Student: What is the target?

Tutor: It is Ras homolog family member F, filopodia associated, a small Rho-family GTPase.

Student: We start with a 69-residue minibinder. Where does it sit?
Target: MAVPNGSVPGGEPGERESPPAPSGKKELKIVIVGDGGCGKTSLLMVYAKGAFPETYAPSVFEKYTTSITVGNKEVILNLYDTAGQEDYDRLRPLSYQNTNMVLICYDVMNPTSYDNVLIKWYPEVSHFCRGVPLILIGCKTDLRKDKEHLRKLMSSEQEPITYNQGEAACQQMKAQAYLECSAKCRENIEDIFKEATNIALNAMKKAKRRKKKKRCSIL
Starting binder: QSLKEELEELLKELEEAAKEGPPTEEQIFKGLKALYKYFEKMKEDNKEFDEEIIDKLLELIKKFIKANQ

Predicted structure:
Amino acid sequence: MAVPNGSVPGGEPGERESPPAPSGKKELKIVIVGDGGCGKTSLLMVYAKGAFPETYAPSVFEKYTTSITVGNKEVILNLYDTAGQEDYDRLRPLSYQNTNMVLICYDVMNPTSYDNVLIKWYPEVSHFCRGVPLILIGCKTDLRKDKEHLRKLMSSEQEPITYNQGEAACQQMKAQAYLECSAKCRENIEDIFKEATNIALNAMKKAKRRKKKKRCSIL
Amino acid sequence: QSLKEELEELLKELEEAAKEGPPTEEQIFKGLKALYKYFEKMKEDNKEFDEEIIDKLLELIKKFIKANQ
């Protein structure tokens, strides 16, 4: 029978309230952008809260904090959702300060949202988040075989965006990776944030090495 | 008190805090959420935006961007 090491009341008055020192854990800021309704808010809610909203909730400017373990390192993720409607184009850059990673999302069943990756989102992020690594994400992949959604696309003479098209856009914008997910089916959700964390950590290491190399050069 | 007046009060508070240094990230995000609510309400009511409030927020963004370069 194990007895807890329940000491005799020691009477040590020096109760030390030690607020947690900085844990020594790294923190990352990840900003998520894309057209309204593209699936980015559902991706965040499934990952951070474990729940898929039954209907699209208009996503706004919101912050979620969670943690992830990568290679025995615990990393704190500060995930920033953004409003993608053009009305908020002047406001959205307020979210971009101190960003370590940007996820650019589009809906694989919405060719306009795919076009806007290159026309709107990449230019905006490149301007405000210089040197920050990017990941391109195709959302709602479960809908590629949904008959009702396919019929709506065909009525507009359009087709779902293919994986190869996503990879091509990724290469054109020089994003670090192209990933696909289904928040509804909970497919590849954790892999996105694991990959984002690894890429962001590597980018931070490279930035430190460049600063150190500069200091060691001629003054 | 209208939503515009509430937003003006919040922006004055943020502006005063920013005089002591660049706004913190938390202050900026709080202001961003308040402006989002303002924009949504004006769109719902089909009312005109106050561009002076928007311009003041954009000035705060410029100060923050310069502080991070």
């Amino acid at each position: 029978m194990a007895v807890p090491n329940g000491s005799v009341p020691g009477g040590e008055p020096g109760e030390r309230e030690s607020p947690p020192a900085p844990s020594g854990k790294k923190e990352l800021k990840i900003v998520i952008v894309g057209d309204g309704g593209c699936g980015k808010t559902s991706l965040l809610m499934v990952y951070a809260k474990g729940a898929f909203p039954e209907t699209y909730a208009p996503s706004v400017f919101e912050k979620y904090t969670t943690s992830i373990t990568v290679g025995n390192k615990e990393v704190i993720l500060n995930l920033y959702d953004t409003a993608g409607q053009e009305d908020y184009d002047r406001l959205r850059p307020l979210s971009y300060q101190n960003t370590n990673m940007v996820l650019i999302c589009y809906d694989v069943m919405n060719p306009t949202s795919y076009d806007n990756v290159l026309i709107k989102w990449y230019p905006e992020v490149s301007h405000f988040c210089r040197g920050v690594p990017l990941i391109l994400i195709g959302c709602k992949t479960d809908l590629r075989k949904d008959k009702e959604h396919l019929r709506k696309l065909m009525s507009s003479e359009q087709e779902p965006i293919t994986y190869n098209q996503g990879e091509a856009a990724c290469q054109q914008m020089k994003a670090q990776a192209y990933l696909e997910c289904s928040a509804k089916c909970r497919e590849n959700i954790e892999d996105i944030f694991k990959e984002a964390t690894n890429i962001a950590l590597n980018a931070m290491k490279k930035a430190k090495r460049r600063k150190k190399k500069k200091r060691c050069s001629i003054l | 008190q209208s939503l515009k007046e509430e937003l003006e009060e919040l922006l004055k508070e943020l502006e005063e805090a920013a005089k002591e240094g660049p706004p913190t990230e938390e202050q900026i995000f709080k202001g961003l959420k308040a402006l989002y609510k303002y924009f949504e309400k004006m769109k719902e009511d089909n009312k005109e935006f106050d561009e002076e409030i928007i311009d003041k927020l954009l000035e705060l963004i410029k100060k923050f961007i310069k502080a991070n370069q």

Tutor: Its second and third helices cover the target's Val60 to Lys63, Tyr80, and the loop and helix from Ala83 to Ser95. Every structure and binding outcome here is a computed prediction, with no measurement behind it.

Student: The first round mutates the binder's Ile28 to Tyr and Leu57 to Glu. What happens?

Tutor: The predicted effect is strongly negative. Ile28, in helix 2, only grazes the target's Leu94 and Gln97, and Leu57, in helix 3, has no stable partner there. The variant cannot be placed reliably, which such sparse contacts don't explain.

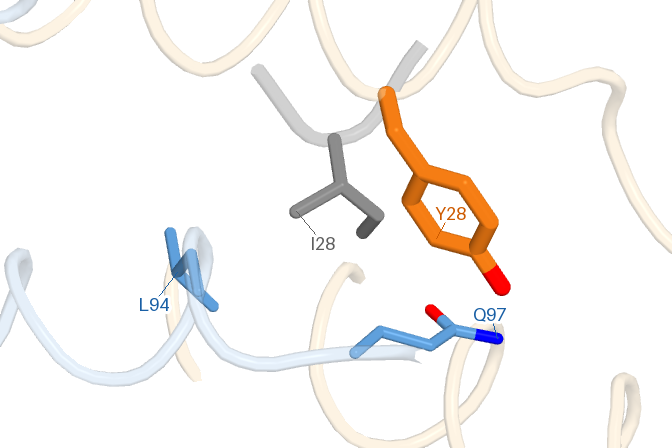
Ile28 to Tyr near the target's Leu94 and Gln97, with the old side chain gray, the new one orange and target residues blue. These views use one predicted model apiece and draw its polar contacts as dashes; the text goes by what most predictions agree on, which may be fewer bonds.

Student: What about Leu58 to Tyr?

Tutor: Its predicted effect is negative. Leu58, in helix 3, rests against the target's Arg90. With tyrosine the binder's placement becomes uncertain, perhaps because the ring is too bulky.

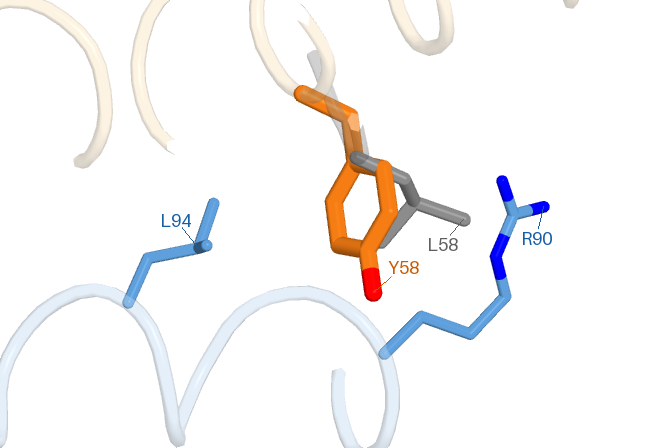
Leu58 to Tyr with the target's Arg90 and Leu94.

Student: And Leu35 to Phe?

Tutor: The predicted effect is neutral. This helix 2 position keeps the target's Leu91 and adds Tyr88, but the binder's Phe39 loses Leu91, so gains and losses may cancel. The starting binder remains the best design so far.

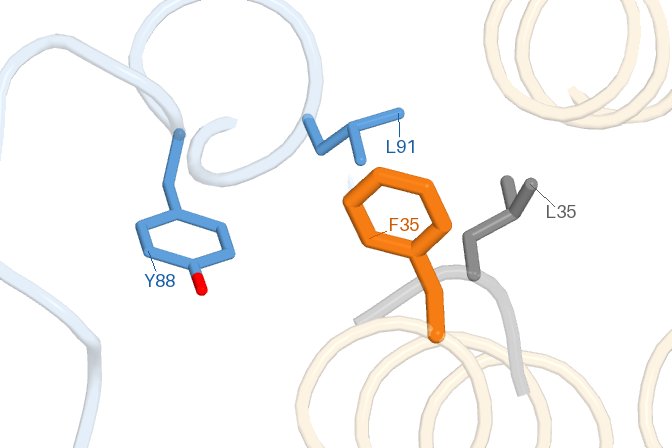
Leu35 to Phe with the target's Tyr88 and Leu91.

Student: How do Phe29 to Asp and Phe64 to Trp fare together?

Tutor: They have a large negative predicted effect. Phe29, in helix 2, lies against the target's Phe61, Glu62, Lys63 and Tyr80, while Phe64, in helix 3, makes no lasting target contact. No dependable complex emerges. Losing the Phe29 ring is a plausible cause, though it isn't isolated.

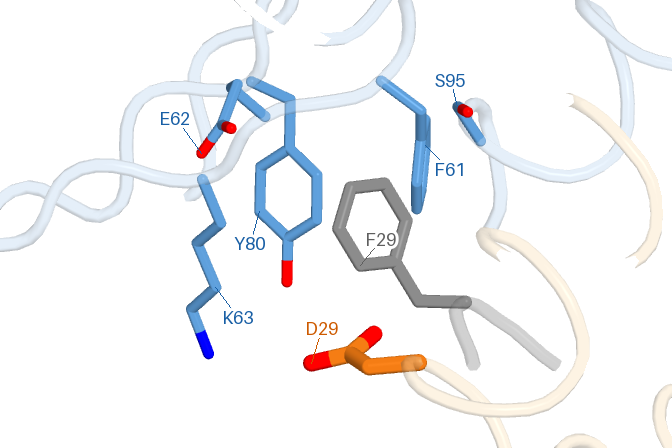
Phe29 to Asp with the target's Phe61, Glu62, Lys63 and Tyr80.

Student: Next is Glu40 to Ile.

Tutor: The predicted effect is sharply negative. Glu40, in helix 2, touches and hydrogen-bonds to the target's Tyr88. Isoleucine leaves the pose unresolved; branching close to the backbone may fit poorly here.

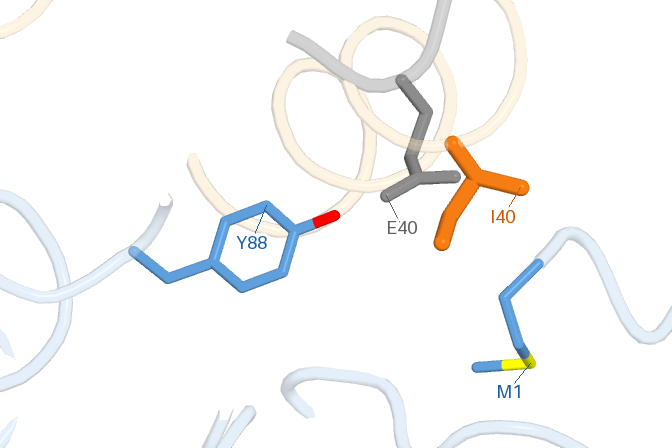
Glu40 to Ile with the target's Met1 and Tyr88.

Student: Suppose Phe29 to Asp comes with Lys43 to Glu?

Tutor: That gives a very negative predicted effect, and no trustworthy pose. Besides the ring, it removes a helix 2 lysine that forms a salt bridge with the target's Asp87 and a hydrogen bond with Tyr88. Glutamate would probably repel Asp87, but either mutation could be responsible.

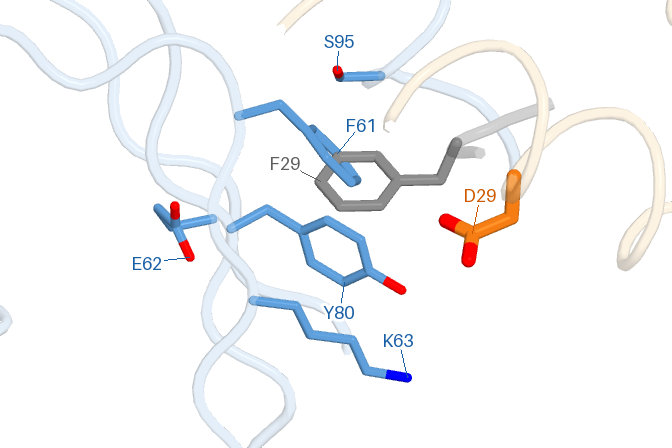
Phe29 to Asp with the target's Phe61, Glu62, Lys63 and Tyr80.

Student: What does Lys33 to Tyr do?

Tutor: The predicted effect comes out negative. Lys33, in helix 2, lies along the target's Phe61 and pairs with Glu62. Tyrosine cannot supply that positive charge, which may be why the docking turns uncertain.

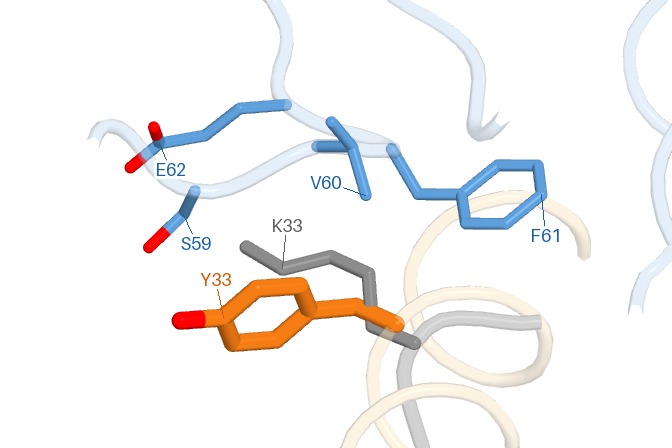
Lys33 to Tyr with the target's Ser59, Val60, Phe61 and Glu62.

Student: And Glu25 to Gln with Phe29 to Lys?

Tutor: Heavily negative, in predicted effect. The binder's Glu25, in helix 2, forms a salt bridge with the target's Lys29 and a hydrogen bond with Tyr80. Both its charge and the Phe29 ring go, so the unreliable pose can't be assigned to either.

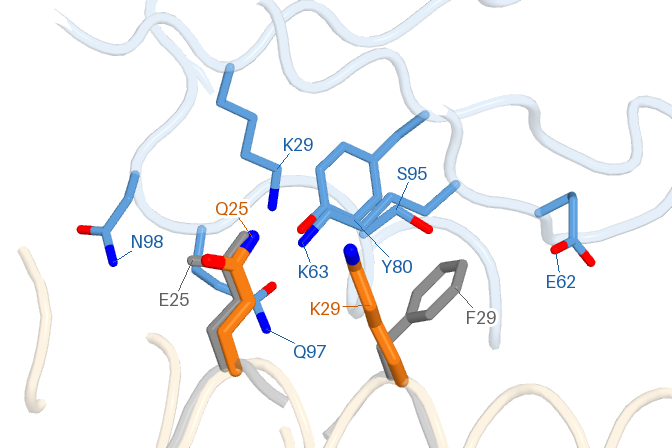
Glu25 to Gln and Phe29 to Lys, laid onto the earlier pose, with the target's Lys29, Glu62, Lys63 and Tyr80.

Student: What about Glu25 to Trp alone?

Tutor: The predicted effect is severely negative, with no settled placement. A large, uncharged ring seems a poor substitute for an acid facing the target's Lys29. The best design so far is still the original.

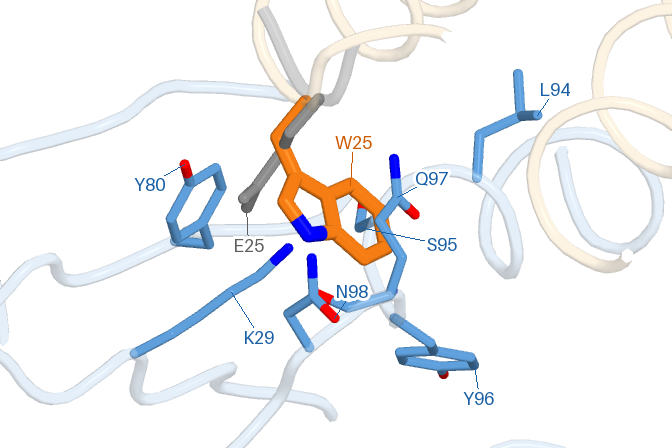
Glu25 to Trp, laid onto the earlier pose, with the target's Lys29 and Tyr80.

Student: Now Phe39 to Met?

Tutor: This has a positive predicted effect and becomes the best design so far. Both side chains reach from helix 2 to the target's Tyr88 and Leu91, and the binder's Glu25 actually loses its hydrogen bond to Tyr80. The contacts don't explain the gain, though flexible methionine may fit more comfortably.

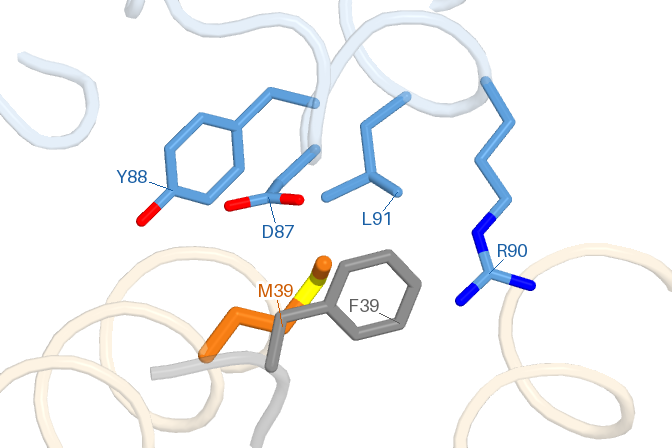
Phe39 to Met with the target's Asp87, Tyr88, Arg90 and Leu91.

Student: On that design, what does Glu40 to Ala bring?

Tutor: A positive predicted effect, so it is carried forward. In this background Glu40 leans on the target's Val60, whereas alanine just brushes Val60 and Tyr88. The acid is evidently dispensable. Given the isoleucine result, a small, helix-friendly residue seems to suit this spot.

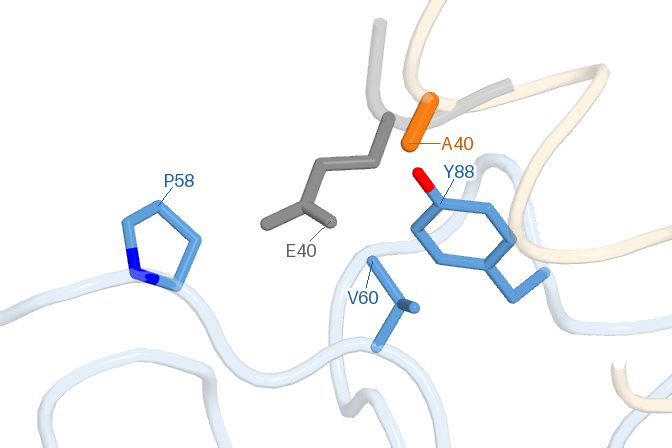
Glu40 to Ala with the target's Pro58, Val60 and Tyr88.

Student: Then Tyr36 to Arg with Met39 to Glu?

Tutor: The predicted effect is strongly negative. Tyr36, in helix 2, nestles among the target's Val60, Phe61, Ala83, Tyr88 and Leu91, and Met39 shares the last two. The variant has no convincing pose. Charges on this largely nonpolar patch are probably costly, though their separate effects are unknown.

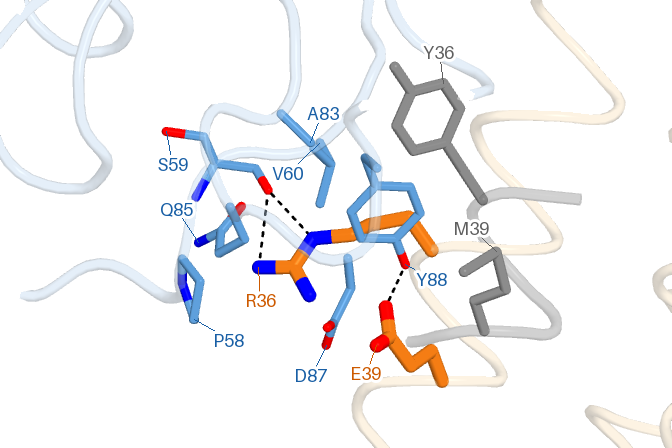
Tyr36 to Arg and Met39 to Glu with the target's Val60, Ala83, Asp87 and Tyr88.

Student: How about Leu32 to Ile and Leu58 to Ile?

Tutor: Together their predicted effect is positive, and both join the best design so far. Position 32, in helix 2, keeps the target's Phe61 and Leu94 but releases Ser95. Position 58 keeps Arg90 and Leu91 and adds Leu94. Reshaping without adding bulk may improve the fit, but neither earns credit alone.

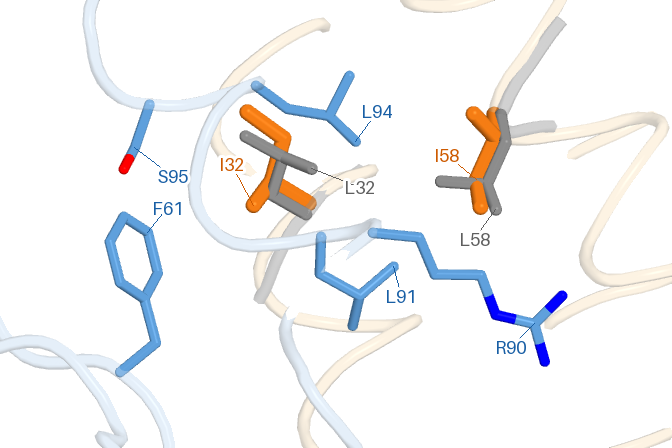
Leu32 to Ile and Leu58 to Ile with the target's Phe61, Arg90, Leu91, Leu94 and Ser95.

Student: And Pro22 to Asn?

Tutor: The predicted effect is negligible, so proline stays. Neither residue makes a steady target contact from this loop.

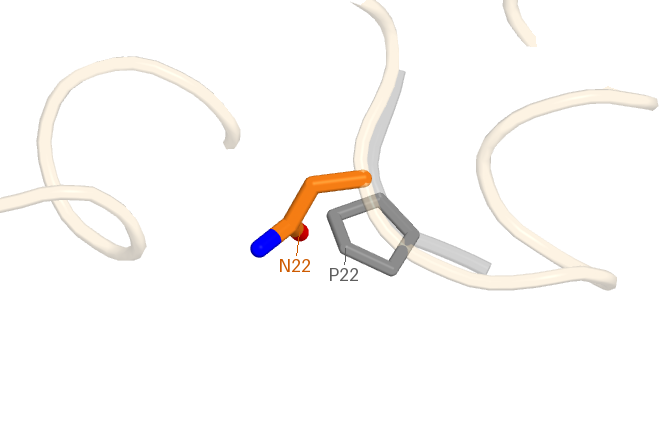
Pro22 to Asn, with no target residue close enough to draw.

Student: What about Lys41 to Glu?

Tutor: Neutral is the predicted effect, and lysine is retained. This helix 2 position engages the target with neither charge, which probably explains the indifference.

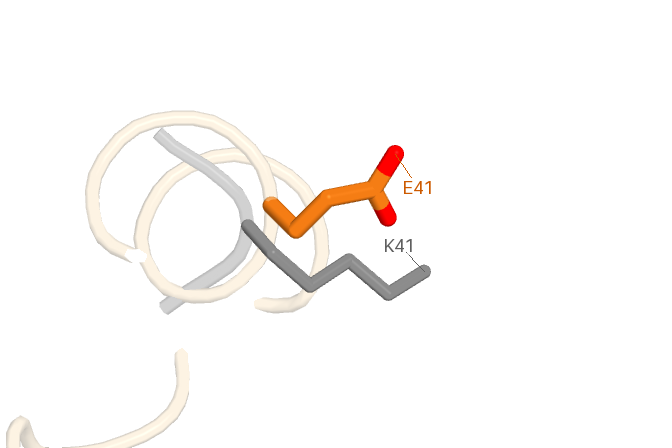
Lys41 to Glu, with no target residue close enough to draw.

Student: And Glu26 to Phe with Leu35 to Phe?

Tutor: The pair has a large negative predicted effect. Glu26, in helix 2, sits near the target's like-charged Glu17, and Leu35 touches Leu91. Despite removing that possible repulsion, the variant has no reliable pose. Phe35 was tolerated earlier, casting suspicion on Phe26, but the surrounding residues have since changed.

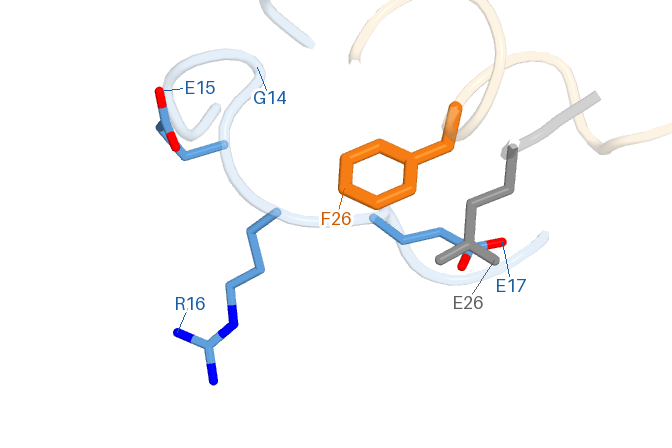
Glu26 to Phe with the target's Gly14, Glu15, Arg16 and Glu17.

Student: Which design is best overall?

Tutor: The one carrying Leu32 to Ile, Phe39 to Met, Glu40 to Ala and Leu58 to Ile. Its predicted binding is far better than the start's, with a confidently modelled interface.
Final binder: QSLKEELEELLKELEEAAKEGPPTEEQIFKGIKALYKYMAKMKEDNKEFDEEIIDKLIELIKKFIKANQ

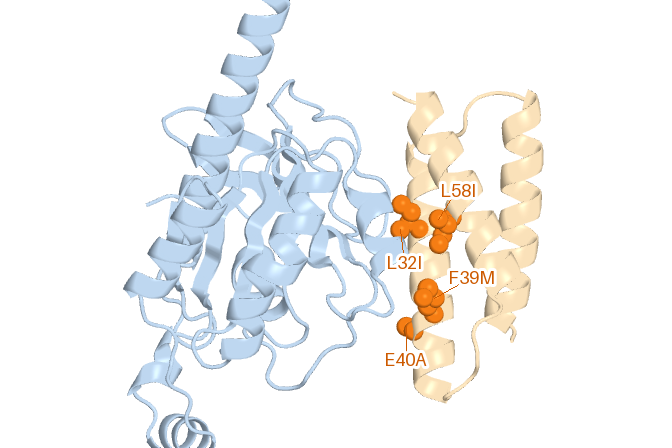
The final complex, with the target pale blue, the binder pale orange and the changed side chains as orange spheres.

Student: So what does this target want?

Tutor: The predictions favor a mostly nonpolar binder face over the target's Phe61, Tyr88, Leu91 and Leu94. On the binder, that means aromatic Phe29 and Tyr36, aliphatic Ile32, Leu35 and Ile58, flexible Met39 and small Ala40, with Ile61 and Ile65 also covering the target's Leu94.

Around that face they favor complementary charges: the binder's Lys33 with the target's Glu62, Lys43 with Asp87, and Glu51 and Asp55 with Arg90. The binder's Glu25 also seems worth keeping, although its contacts don't persist in the final model.

They disfavor large rings at binder positions 25, 33 and 58, and isoleucine at 40. Charges at 29, 36 or 39, and an acid at 43, also look unfavorable, though those appear only in paired mutations.